# Minibinder mutations against a YCII-related domain-containing protein

The target was a YCII-related domain-containing protein from unclassified Armatimonadota.

Target sequence: MIASLILAGISALAMTVPNKVSAQEPEFKMRNYILCVLETAPNAPLVESVVLNELQADHLEFLEGLRKQKRALAIGPLEEAGTMRGLVFFDAEKVDKPKEWMASEPMIKRGLLKPRFVTWYASDKTFRPGGEFLDLEALWFAKLDRPEGLPALDAATSQALGEAHMANINLMAKEEILLAAGPMGEDAGNWRGIYIFADRERAEIEAAVMRDAMFKQGRLKLGLYRWYTSRGTFGPVEGS

Starting binder, 79 residues: FKFTEEDEEALASDDDDDDVDDDEDKFIDRLVKIGGGKSVSEDKIRKAARKALKIYRNNGGNPYVLDEAIFRALVELAR

All structures and outcomes here come from computed predictions, and no affinity was measured.

## Helix 4 and the binder's loops

The first candidate, V75I in binder helix 4, had about the same predicted affinity as its parent, the starting design. Valine lay against target L136, E137 and Y228. Isoleucine kept those neighbors and also reached A138, but its extra carbon apparently added little. The mutation was not kept.

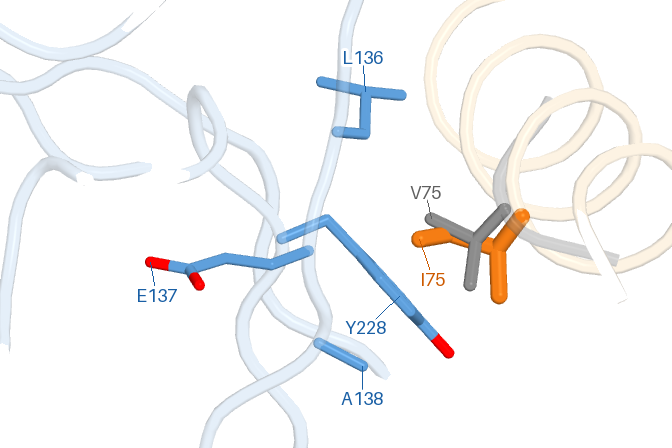
V75I with target L136, E137, A138 and Y228, showing the old side chain in gray, the new one in orange and target residues in blue. The close-ups each come from a single predicted structure, whose polar contacts are dashed; the text goes by what most predictions agree on, which may be fewer bonds.

Carrying the loop mutation K38Y, the modelled complex appeared about as stable as the parent's. The backbone of binder K38 had formed a hydrogen bond to target E132, whereas the tyrosine only grazed that residue. Neither side chain seemed to contribute much, and lysine stayed.

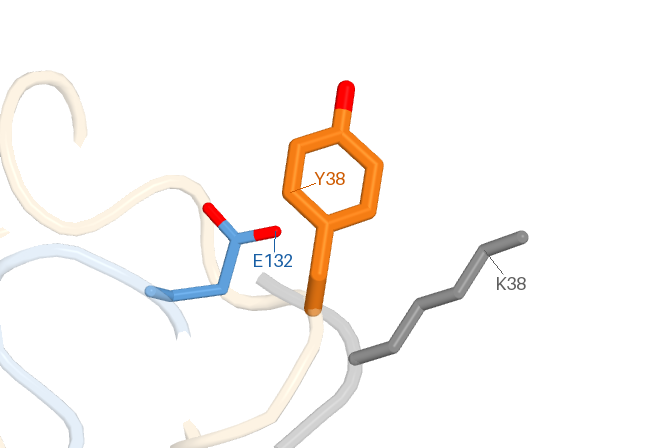
K38Y with target E132.

For R79K, at the binder's C-terminus, the prediction was no real change in binding. Arginine formed a salt bridge with target D199 but also sat near the like charge of target R226. Lysine made no lasting contact, so an attraction and a repulsion may have disappeared together. The parent was retained.

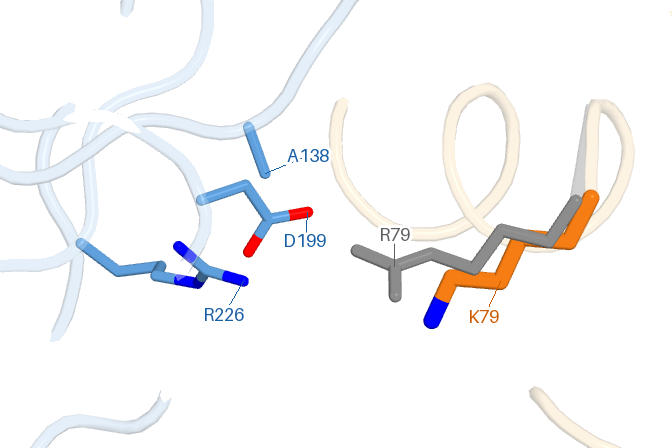
R79K with target A138, D199 and R226.

K2H, in the N-terminal loop, seemed inconsequential for predicted binding. Lysine rested against target E80, and histidine did the same while adding a hydrogen bond to it. Such bonds often gain little on a flexible terminus, where water competes for both partners. K2 was left in place.

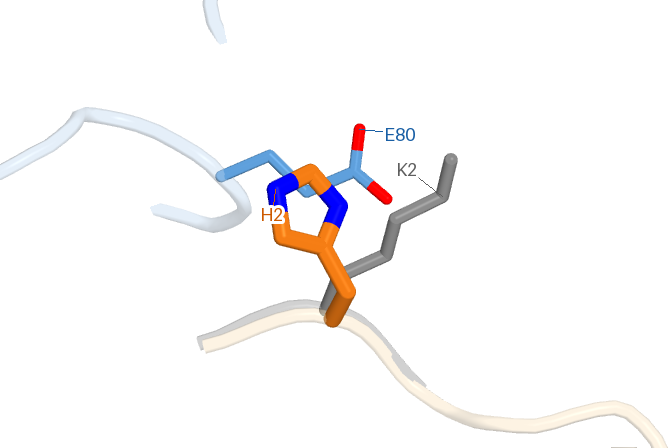
K2H with target E80.

## Helix 4 at the target's H59 and sheet

Compared with the parent, the D67W candidate ranked higher for predicted binding. In helix 4, aspartate had made only a hydrogen bond to target H59. Tryptophan fitted between the target's helix residues H59, L60 and L63 and its strand residues L38, G76, P77 and G86. Nearby, binder Y64 gained contact with target M107, and binder F71 exchanged target L60 for F133.

The pocket was largely nonpolar, so replacing a charged group with a hydrophobic one was the likely source of the gain. The D67W design became the parent.

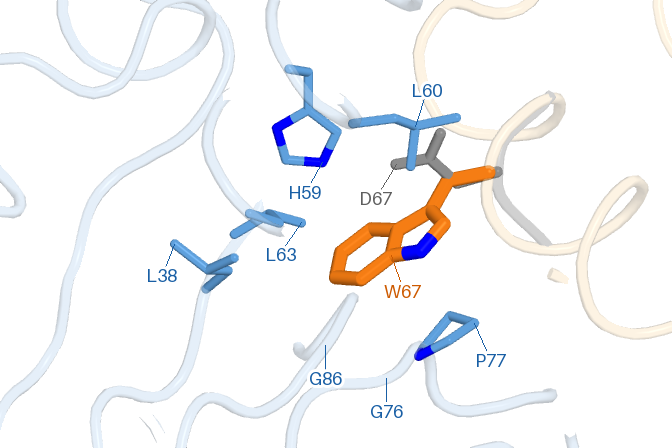
D67W with target L38, H59, L60, L63, G76, P77 and G86.

The computed affinity of R72K, further along helix 4, was about level with the parent's. Arginine formed a salt bridge with target E79 and lay against Y228. Lysine preserved both interactions and added a hydrogen bond to Y228, although binder E8 now sat near the like charge of target E79. Either basic residue seemed to serve, and arginine stayed.

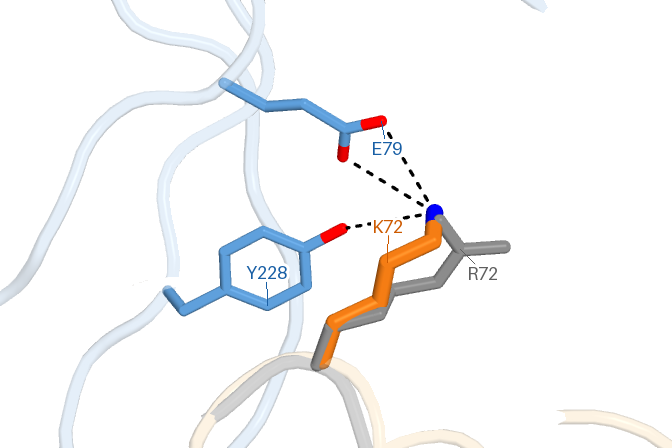
R72K with target E79 and Y228.

With W67L, the predicted complex looked about as stable as the parent's. Leucine touched target Q56, H59 and L60, giving up tryptophan's reach to L63 and the strands. Binder F71 returned to target L60, and binder Y64 lost target M107. In the loop, binder S39 lost hydrogen bonds to target E132 and D135, while the backbone of binder V40 gained one to E132.

The tie suggested that hydrophobic character in place of aspartate mattered more at position 67 than filling the whole pocket. Tryptophan was carried forward.

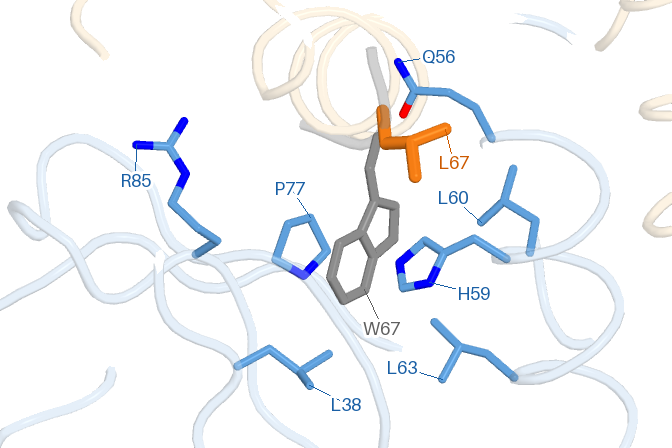
W67L with target L38, Q56, H59, L60, L63, P77 and R85.

## Helix 2 and the target's helical face

The prediction for I34L, in binder helix 2, was essentially unchanged binding. Both isomers nestled against target L60, E61, E64 and F133, so the site appeared indifferent to where the side chain branched. The backbone hydrogen bond from binder K38 to target E132 was lost without evident cost. Isoleucine was retained.

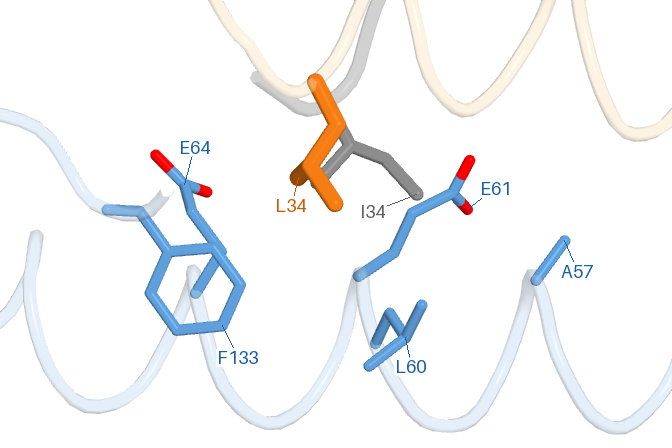
I34L with target A57, L60, E61, E64 and F133.

E24P, earlier in the same helix, seemed strongly unfavorable to predicted binding. Glutamate had only brushed target N53, and proline made no lasting contact. Elsewhere, the backbone hydrogen bond between binder F1 and target E80 disappeared, as did hydrogen bonds from binder S39 to target E132 and D135, although binder W67 gained one to the backbone of target R85. Proline can disturb a helix, but the local contacts did not account for so large a drop. The mutation was discarded.

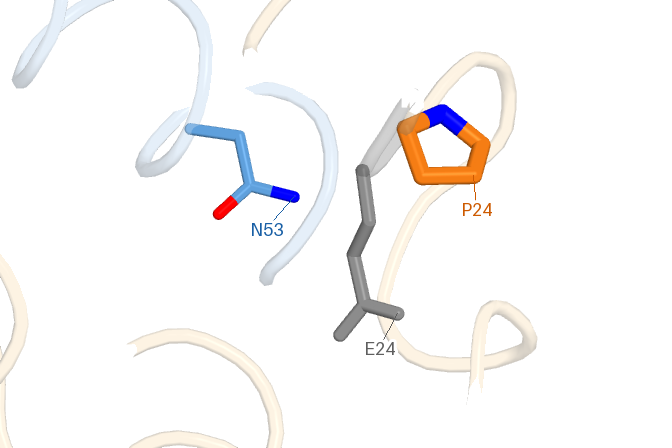
E24P with target N53.

Set against the parent, E24R ranked far lower for predicted binding. Arginine also had no stable target contact. The bond between binder F1 and target E80 was again missing, binder L31 left target L134, and binder W67 left target L38.

Arginine is comfortable in helices, so helix breaking could not explain both results at position 24. The glutamate may have supported the binder's own fold or charge balance, though the contacts did not establish this. E24 stayed.

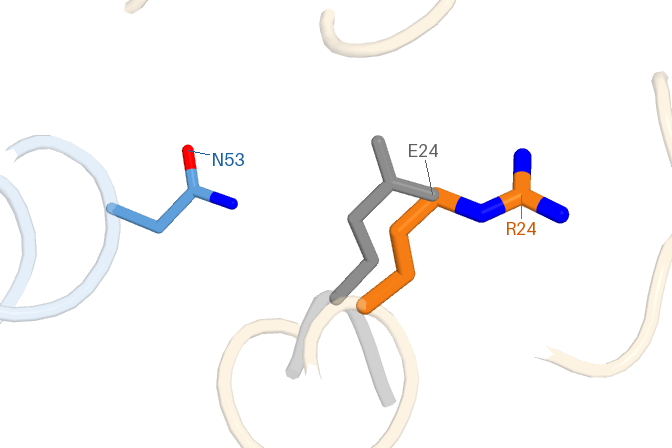
E24R with target N53.

## Around the target's P77 to R85

The F1V candidate, altered at the binder's first residue, had a predicted affinity close to the parent's. The backbone hydrogen bond with target E80 gave way to glancing contact with E80 and R85, and binder F3 came off target E79. The terminus thus looked dispensable as an anchor, which also argued against that bond alone explaining the drops at position 24. The parent was unchanged.

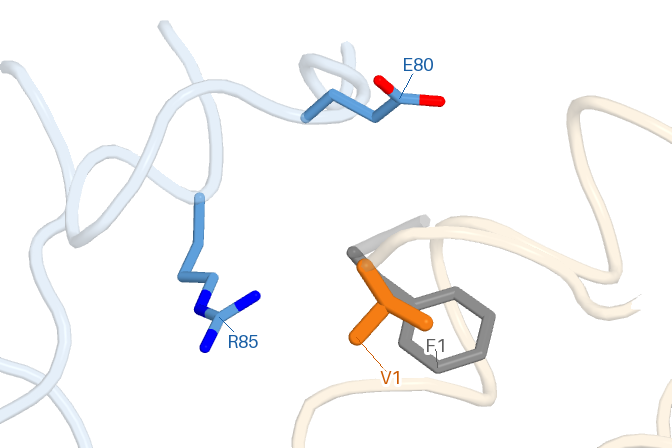
F1V with target E80 and R85.

With E68L in helix 4, the modelled complex appeared more stable than the parent's. Glutamate had rested on target P77 and formed a salt bridge with R85. Leucine gave up the bridge, kept P77 and extended to target E79 and Y228. Binder I45 also gained contact with target L134, while binder E8 came near the like charge of target E79.

Covering the proline and tyrosine rings with a nonpolar side chain was probably worth more than the ion pair, and removing an acid near target E79 may have helped too. This candidate, carrying D67W and E68L, became the parent.

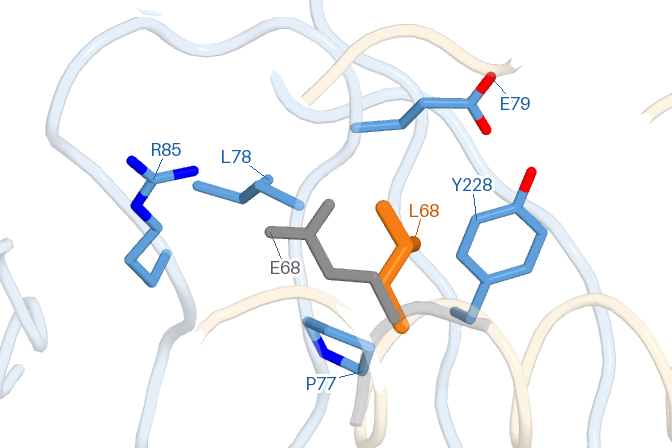
E68L with target P77, L78, E79, R85 and Y228.

## The binder's periphery

The prediction for D21T was no appreciable effect on binding. Neither aspartate nor threonine at this loop position stayed in contact with the target, which fitted the tie. The mutation was not adopted.

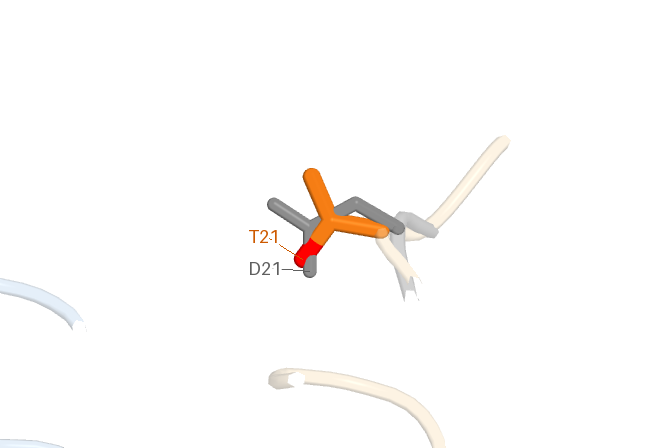
D21T, with no target residue near enough to draw.

L53N, in binder helix 3, seemed to make little difference to predicted binding. Leucine had no persistent target contact, and the new asparagine just skimmed the target's own N53. Binder F27 picked up contact with target N53, while binder I45 lost target L134. These small shifts had no evident net effect, and leucine remained.

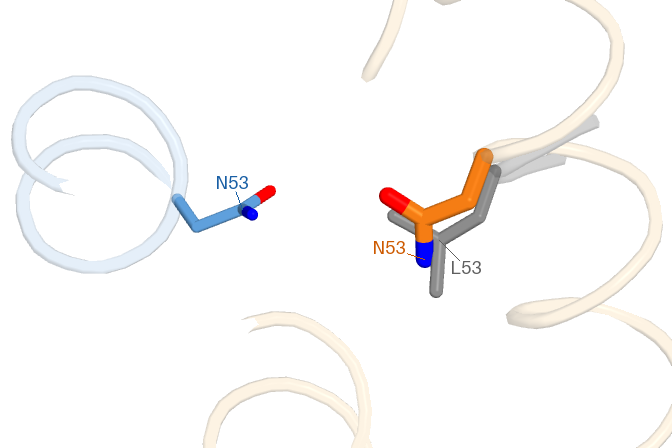
Binder mutation L53N with target N53.

Measured by predicted binding, G61P ranked about even with the parent. Glycine, in the loop before helix 4, lightly touched target L52. Proline grazed both S49 and L52, and binder F27 again met target N53. The loop apparently accommodated the rigid ring without profiting from it, so glycine was kept.

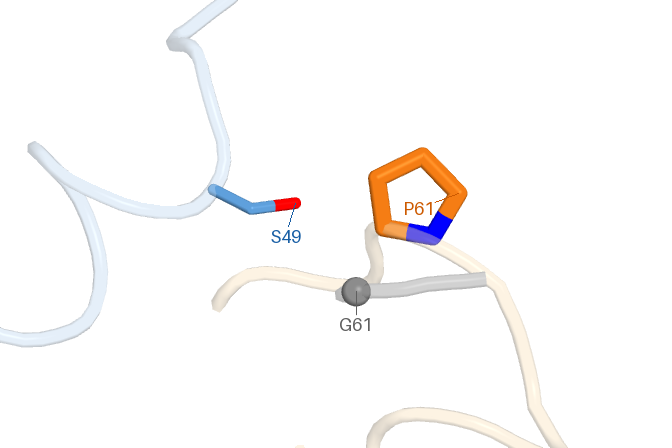
G61P with target S49.

The K26E candidate's computed affinity roughly matched the parent's. Neither side chain at this helix 2 position held a contact with the target. Charge reversal was tolerated here, unlike at nearby position 24, so an absence of firm contacts was not enough to predict tolerance. K26 stayed.

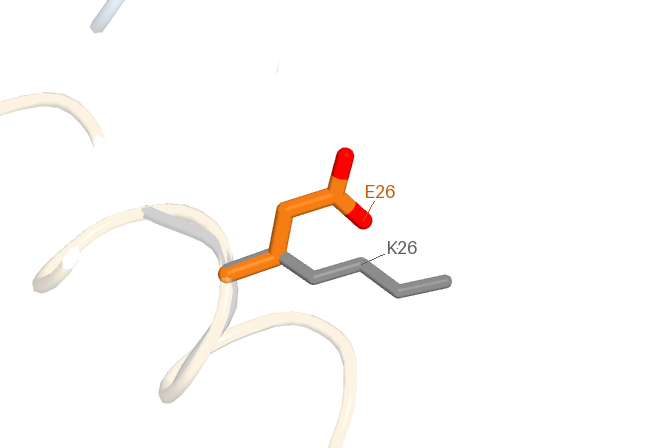
K26E, with no target residue near enough to draw.

## Helix 4 at the target's E79 and Y228

Carrying R72K, now alongside binder L68, the predicted complex appeared about as stable as the parent's. Lysine again reproduced arginine's salt bridge with target E79 and its contact with Y228, this time without the extra hydrogen bond. The two basic residues looked interchangeable in both backgrounds, and arginine was retained.

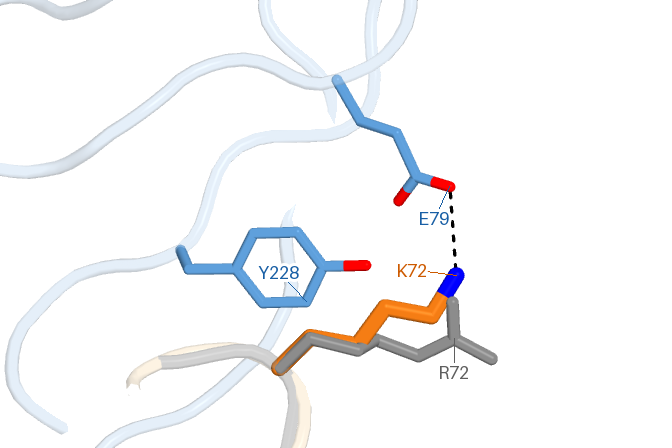
R72K with target E79 and Y228.

## The full complex

The best design combined D67W and E68L. It ranked above the starting binder for predicted binding, and its interface was modelled with confidence.

Final sequence: FKFTEEDEEALASDDDDDDVDDDEDKFIDRLVKIGGGKSVSEDKIRKAARKALKIYRNNGGNPYVLWLAIFRALVELAR

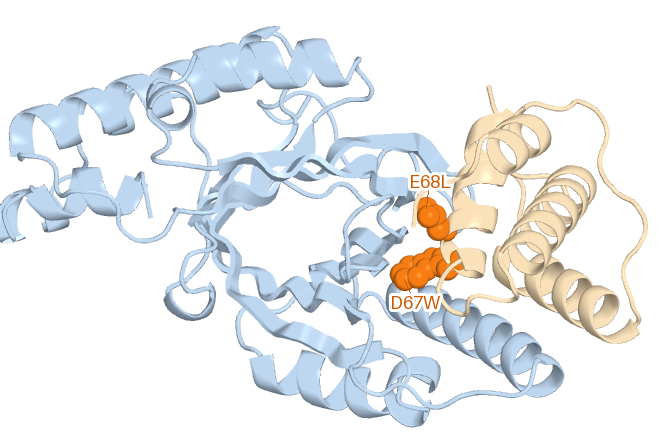
The final complex, with the target in pale blue, the binder in pale orange and side chains that differ from the start as orange spheres.

## What this target wants from a binder

The predictions favored a hydrophobic face on binder helix 4. Position 67 did best with a nonpolar residue, tryptophan or leucine, against target H59 and L60. Position 68 preferred leucine over target P77 and Y228. Acids at these positions were less favorable even though they made a hydrogen bond or a salt bridge. Binder Y64, F71 and L74 extended this face but were never varied, so their importance was inferred only from contacts.

Around that core, the models accepted valine or isoleucine at 75, isoleucine or leucine at 34, and either arginine or lysine at 72 opposite target E79. Binder R30, also untested, paired with target D58 and E61. The mutations tried at the termini, in loops and at peripheral positions 26 and 53 brought no predicted gain. The clearest thing to avoid was replacing binder E24, since both proline and arginine sharply weakened predicted binding despite the glutamate's slight contact with the target.